An exposed β-strand beside a helix offers a binder backbone groups to pair with and some nonpolar surface to cover. On the bacterial DUF503 domain-containing protein, these features lie among acidic side chains, which are costly to bury without hydrogen-bond partners. The binder here is a nanobody, and all its structures and binding outcomes are computed, with none measured in an experiment.

Target sequence: MQISICKINARIYASHSLKEKRRVISSIKDKVSSKYKVSIAEVGFLDSPQLTEIGISIVSNRSKHSESVIDKVLEYIEGNFPSIEVIEIDRETIGGF

Starting nanobody: EVQLQASGGGFVQPGGSLRLSCAASGYRSKPMYMGWFRQAPGKEREFVSAINWVIGDKTYYADSVKGRFTISRDNSKNTVYLQMNSLRAEDTATYYCAPVSVGTGTPLYEDPNYWGQGTQVTVSS

Predicted starting complex, target first:
């Protein structure tokens, strides 16, 4: 069993309130989860109007598959949400379960 | 610790070519974009090019280098390249590799330690 995890640090441009940020984050979560079978949540900077930390996880029997899905999710977020800038990625695949 | 090593500079005649390399190591969190900046003596640092370092092949170029420079990466070597063709005198500068904020065209981090020594490119007849 393989588990791929990814933590995304990102900035949301032109957001001036937590309400504006939360709309963007909710849209990302809804659209990603409707298109990809991943667990997704905001996991940091919850009180920041312009910063976010998003966690993503997926289980698979093959690491190439779970890593490929993470790549597709990252590409989807960058291509479909012009107000977000992905800054940094911390990712890992854990096996041996 | 993060280490960025730019190399491949040199002297070249106008119309010539050079290939720059940027070897990167020590990132715990990998920047989404890596790229190149340049600075000539007495001038401000300027954006040259950026590439998505994590996924895909999305690239950005300054208008002054579009069509002449090509950025690429080899993730197996953790390395970014800048192929510079049709070089001109105005391309003479110290070239630095660094993480890029593509939304602003500026360095992602202002810390000078991310810049390294750079590599000198001199285009002269």
């Amino acid at each position: 069993m393989q588990i791929s995890i990814c933590k995304i640090n990102a900035r949301i441009y032109a957001s001036h309130s937590l309400k504006e940020k939360r709309r963007v984050i909710s849209s990302i979560k809804d659209k990603v989860s409707s298109k990809y079978k991943v667990s997704i949540a905001e996991v940091g900077f919850l009180d920041s109007p312009q910063l976010t930390e998003i966690g993503i996880s997926i289980v698979s029997n093959r690491s190439k598959h779970s890593e490929s899905v993470i790549d597709k999710v990252l590409e989807y977020i960058e291509g479909n949400f012009p107000s977000i800038e992905v800054i940094e990625i911390d990712r890992e695949t854990i096996g041996g379960f | 610790e993060v280490q960025l090593q730019a190399s491949g500079g040199g002297f070249v005649q106008p119309g010539g070519s050079l290939r720059l390399s940027c070897a990167a190591s020590g990132y715990r969190s990998k920047p989404m974009y890596m790229g190149w900046f340049r600075q000539a003596p007495g001038k401000e640092r300027e954006f040259v090019s950026a590439i998505n370092w994590v996924i895909g092949d999305k690239t950005y170029y300054a208008d002054s280098v579009k069509g002449r420079f090509t950025i690429s990466r080899d993730n197996s070597k953790n390395t970014v390249y800048l192929q510079m063709n049709s070089l001109r005198a105005e391309d003479t500068a110290t070239y630095y590799c660094a993480p890029v904020s593509v939304g602003t065209g500026t360095p992602l981090y202002e810390d000078p330690n991310y810049w390294g020594q750079g590599t000198q490119v001199t285009v002269s007849s």

Numbering is sequential along each chain, rather than by an antibody scheme. Initially, CDR1 pairs with the target's strand at I87 and I89, CDR2 meets the D71–E78 helix, and CDR3 touches E85, I87 and E88. Each candidate carries swaps in the nanobody and is compared with the parent sequence, the best design so far.

## Candidate 1

Y33→N in CDR1 makes predicted affinity much lower. Tyrosine lies against target E78 and hydrogen-bonds to it, whereas the asparagine variant yields no reliable binding geometry. The shorter amide probably cannot supply the same reach and surface.

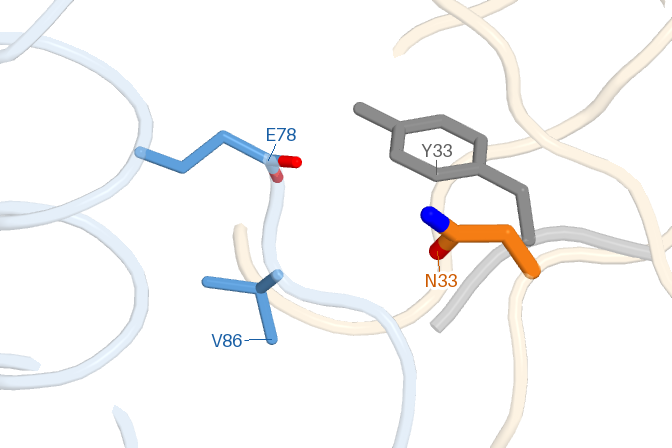
Y33→N, overlaid on the earlier pose near target E78 and V86, with the old side chain gray, the new one orange and target residues blue. Dashes in these pictures mark polar contacts in a single prediction; the description keeps to bonds found in a majority of the models.

## Candidate 2

With L108→K in CDR3, the modelled interaction gets far weaker. Leucine covers target I87, but with lysine the nanobody cannot be placed with confidence. A charged side chain is plausibly a poor partner for this nonpolar spot.

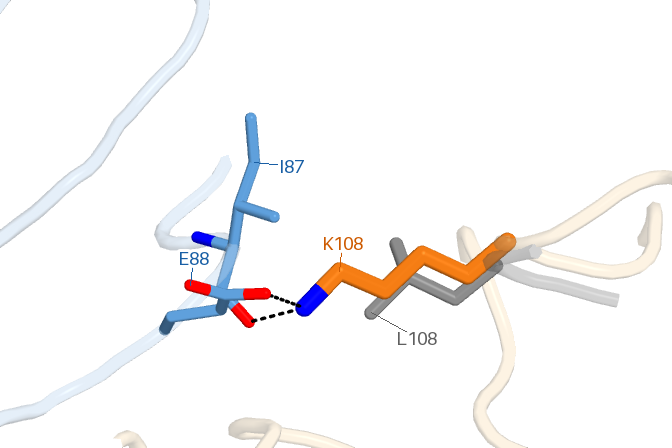
L108→K beside target I87 and E88.

## Candidate 3

N52→D in CDR2 scores far below the parent sequence in predicted binding. Asparagine hydrogen-bonds to target E78. Aspartate is similar in shape but brings a negative charge close to that carboxylate, likely replacing attraction with repulsion.

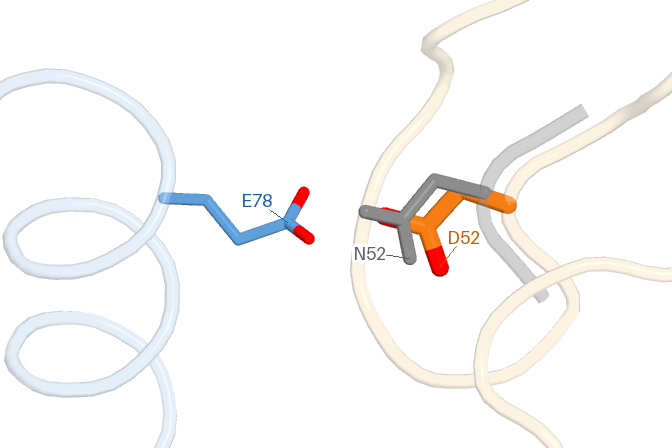
N52→D beside target E78.

## Candidate 4

Combining P31→F (CDR1), I55→G (CDR2) and P107→A (CDR3) gives a much poorer predicted binder. In the parent sequence, P31 grazes target I87 and E88, I55 rests on D71, L74 and E75, and P107 has no lasting contact. The variant's placement is uncertain. Lost helix contact or looser loops could be responsible, but the swaps cannot be separated.

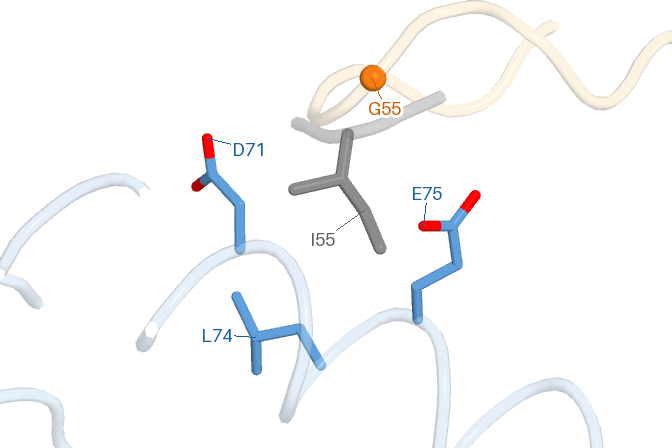
I55→G, overlaid on the earlier pose near target D71, L74 and E75.

## Candidate 5

I55→Y is expected to hurt binding severely. Isoleucine sits against target D71, L74 and E75, while tyrosine leaves no dependable model of the complex. The ring may be too bulky for this helix face.

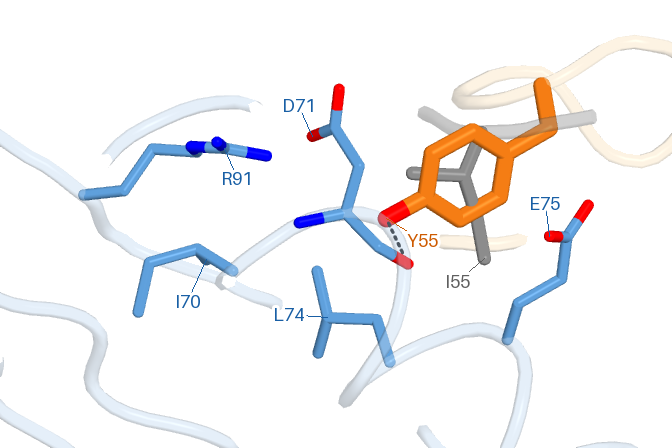
I55→Y among target I70, D71, L74, E75 and R91.

## Candidate 6

Predicted affinity is higher with I55→V, which enters the parent sequence. Valine keeps the contacts with target D71, L74 and E75. The backbone of nanobody G56 gains a hydrogen bond to E75, and nanobody Y109 settles against target E88. Removing one carbon may let the loop sit closer to the helix.

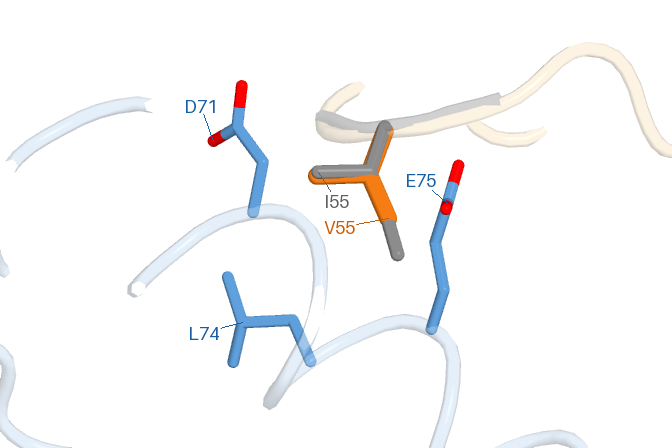
I55→V against target D71, L74 and E75.

## Candidate 7

S29→E in CDR1 makes the modelled interaction much weaker. Serine touches target E88, and the glutamate variant has no well-defined docking position. Repulsion from E88 and the target's nearby D90 is a reasonable explanation.

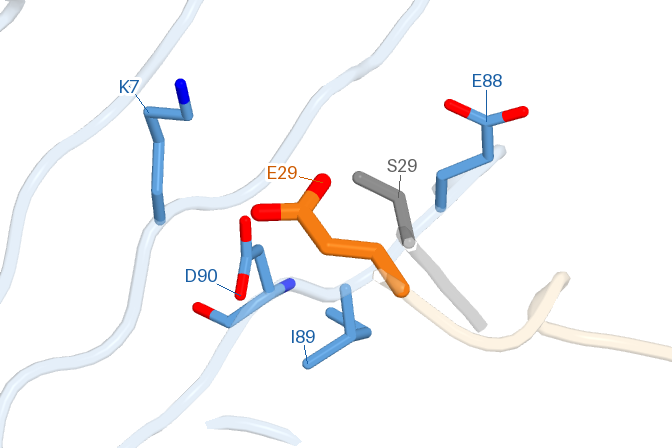
S29→E, overlaid on the earlier pose near target K7, E88, I89 and D90.

## Candidate 8

T104→L in CDR3 produces a poorer predicted binder. Threonine has no persistent contact, whereas leucine forms a main-chain hydrogen bond with target P82. Nanobody L108 shifts from target I87 to Y13, and nanobody E110 gains a salt bridge with target R11. However, nanobody Y109 loses both its hydrogen bond and its packing with target E88. The new contacts apparently do not repay those lost along the strand.

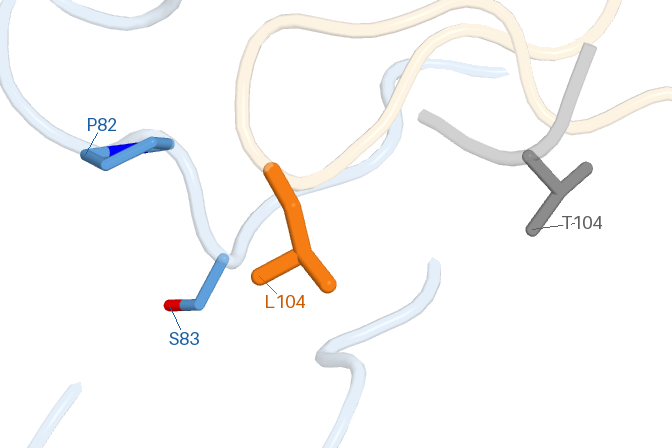
T104→L near target P82 and S83, with the old binder overlaid on the new pose.

## Candidate 9

Together, N52→E, G103→E (CDR3) and L108→W score far below the parent sequence in predicted affinity. The original residues respectively hydrogen-bond to target E78, brush Y13 and E85, and cover I87. No trustworthy complex emerges for the variant. Added acids near target glutamates and a bulky indole are all plausible liabilities, though none is isolated.

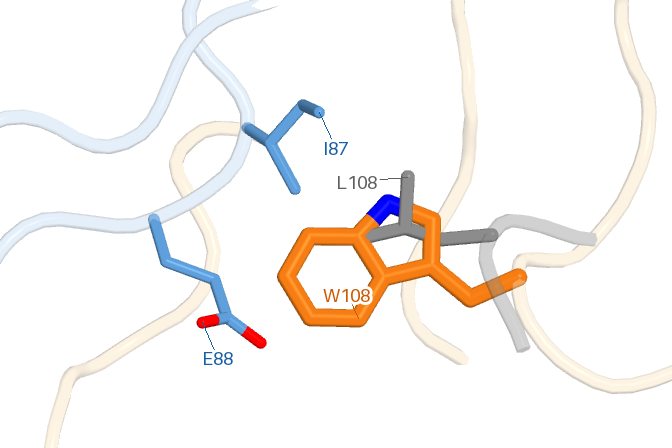
L108→W, overlaid on the earlier pose near target I87 and E88.

## Candidate 10

The modelled interaction gets stronger with G103→R, and the swap is carried forward. Glycine only skims target Y13 and E85. Arginine lies against Y13 and hydrogen-bonds to the backbone of target P82 and I84. Its long chain and hydrogen-donating tip seem well matched to an aromatic ring beside exposed carbonyls.

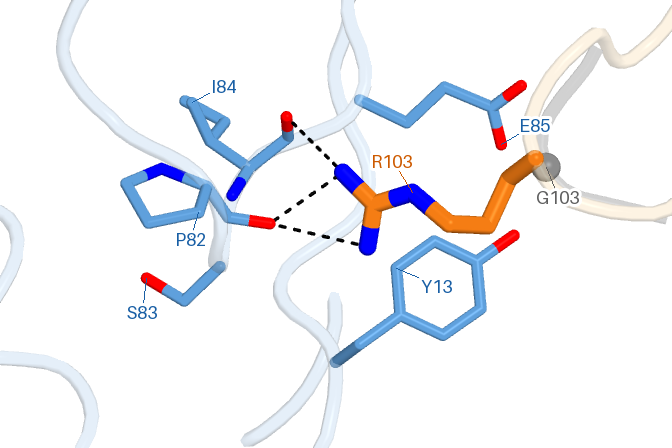
G103→R among target Y13, P82, S83, I84 and E85.

## Candidate 11

Predicted affinity is much lower when M32→F (CDR1), Y33→A and V55→I are combined. F32 keeps methionine's contacts and adds side-chain contact with target I87, and nanobody R28 gains a salt bridge with target D90. Yet A33 no longer engages target E78, nanobody N52 loses its hydrogen bond there, and I55 misses target D71. Stripping E78 of partners could explain the decline, although no single swap can be blamed.

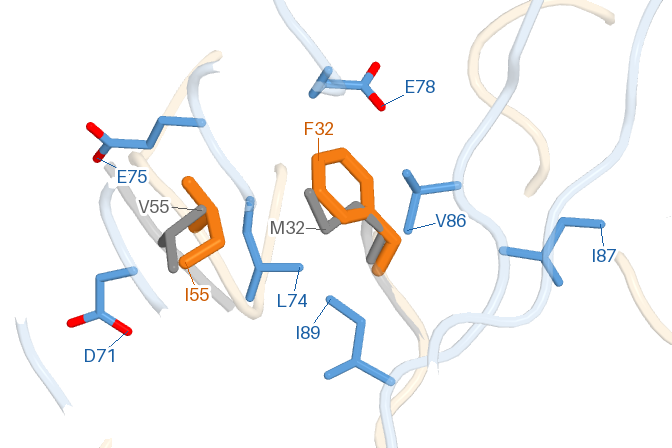
M32→F and V55→I near target D71, L74, E75, E78, V86, I87 and I89.

## Candidate 12

M32→Y, G105→L (CDR3) and L108→V give a better predicted binder, which becomes the parent sequence. Methionine touches target E78 and V86. Tyrosine spans L74, V86 and I87, hydrogen-bonds to E78 and preserves the backbone pairing with I87. V108 still covers target I87 and adds a hydrogen bond from its backbone to target R11. Position 105 has no stable contact before or after. The gain belongs to the swaps as a group.

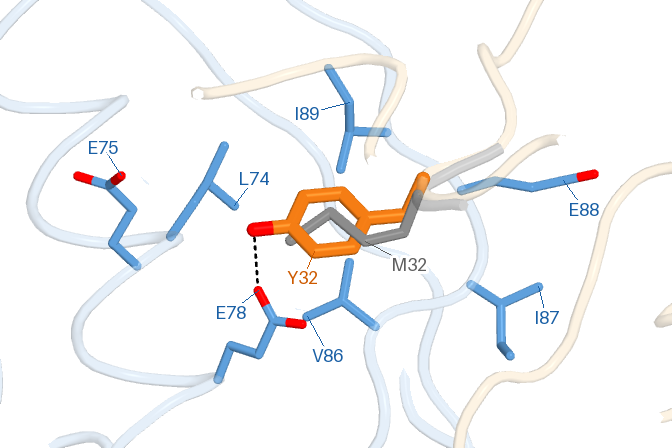
M32→Y near target L74, E75, E78 and V86–I89.

## Candidate 13

Y32→I is expected to hurt binding greatly. Isoleucine retains the backbone pairing and touches target V86, I87 and I89, but gives up L74 and the hydrogen bond to E78. It appears too short to bridge strand and helix.

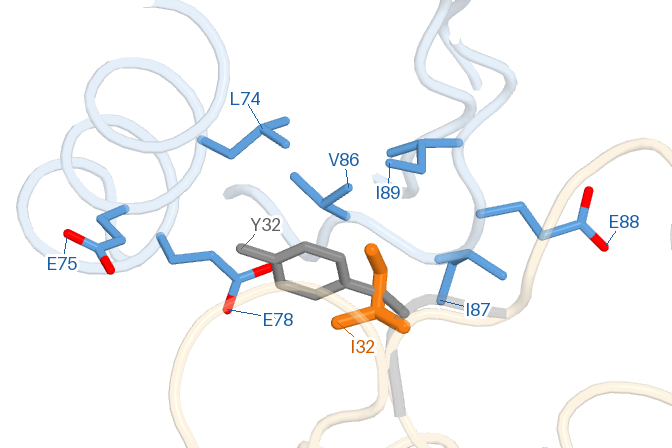
Y32→I near target L74, E75, E78 and V86–I89.

## Candidate 14

Y32→H also makes a far poorer predicted binder. Histidine keeps the pairing, touches target E78, V86, I87 and I89, and hydrogen-bonds to the V86 backbone. It loses L74 and the hydrogen bond to E78, suggesting that a smaller, more polar ring fills this space badly.

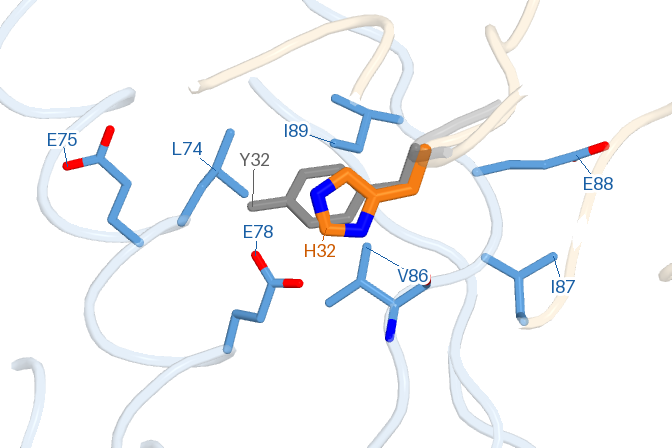
Y32→H near target L74, E75, E78 and V86–I89.

## Candidate 15

Y32→F leaves predicted affinity essentially unchanged, and the parent sequence keeps tyrosine. Phenylalanine still contacts target L74, V86 and I87, and lies against E78 without hydrogen-bonding. Compared with isoleucine and histidine, this suggests that a large ring reaching L74 matters more than the hydroxyl.

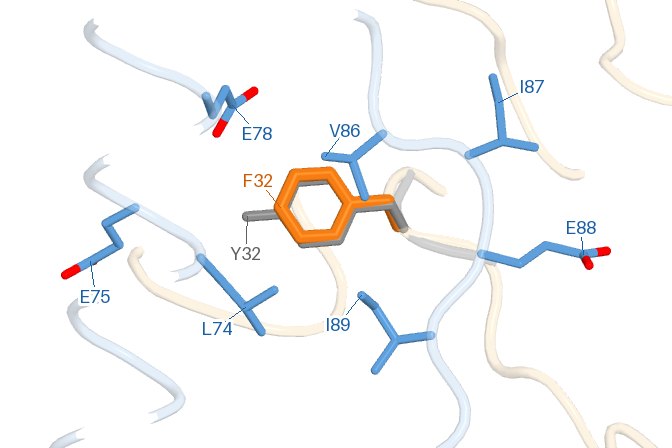
Y32→F near target L74, E75, E78 and V86–I89.

## Candidate 16

With S29→T, Y33→K and R103→F, the modelled interaction gets much weaker. T29 adds target I89 to its E88 contact, K33 replaces tyrosine's contacts with a salt bridge to target E78, and nanobody Y60 hydrogen-bonds to E78. F103 lies along target Y13 and P82–E85 but lacks arginine's hydrogen bonds. Nanobody Y32 also loses target L74 and its E78 hydrogen bond, and V108 its bond to target R11. These losses seem to outweigh the gains, but each swap's share is unknown.

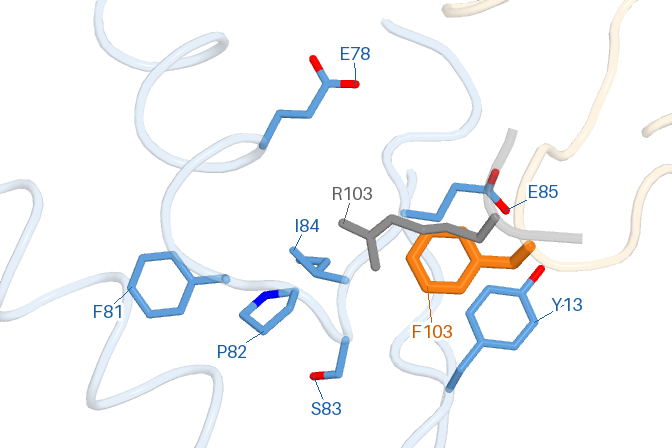
R103→F near target Y13, E78 and F81–E85.

## What the predictions favor

Candidate 12 is the best design overall, carrying M32→Y, I55→V, G103→R, G105→L and L108→V. Its interface is confidently modelled, and its predicted affinity is far higher than at the start.

Final nanobody: EVQLQASGGGFVQPGGSLRLSCAASGYRSKPYYMGWFRQAPGKEREFVSAINWVVGDKTYYADSVKGRFTISRDNSKNTVYLQMNSLRAEDTATYYCAPVSVRTLTPVYEDPNYWGQGTQVTVSS

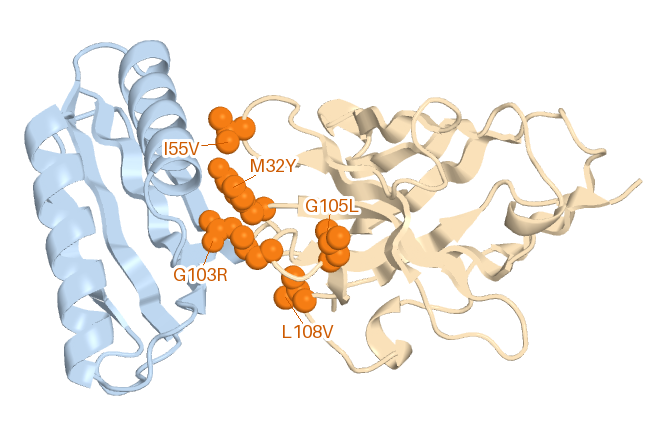
The final complex, with the target pale blue, the nanobody pale orange and side chains that differ from the start as orange spheres.

The predictions favor backbone pairing of nanobody positions 30 and 32 with target I89 and I87, supported by tyrosine or phenylalanine at 32 reaching target L74. Position 33 suits tyrosine against target E78, as every candidate replacing it fares poorly. Compact valine at 55 suits the helix face.

In CDR3, they favor arginine at 103 for target Y13 and the P82 and I84 backbone, and an aliphatic residue at 108 over target I87. Nanobody S101 and V102 hydrogen-bond to target E85, and Y109 to E88.

The changes to avoid are acids at nanobody positions 29 and 52, a bulky ring at 55, lysine at 108, and isoleucine or histidine at 32. New contacts, even salt bridges, are not expected to help when they come at the expense of the established grip on strand and helix.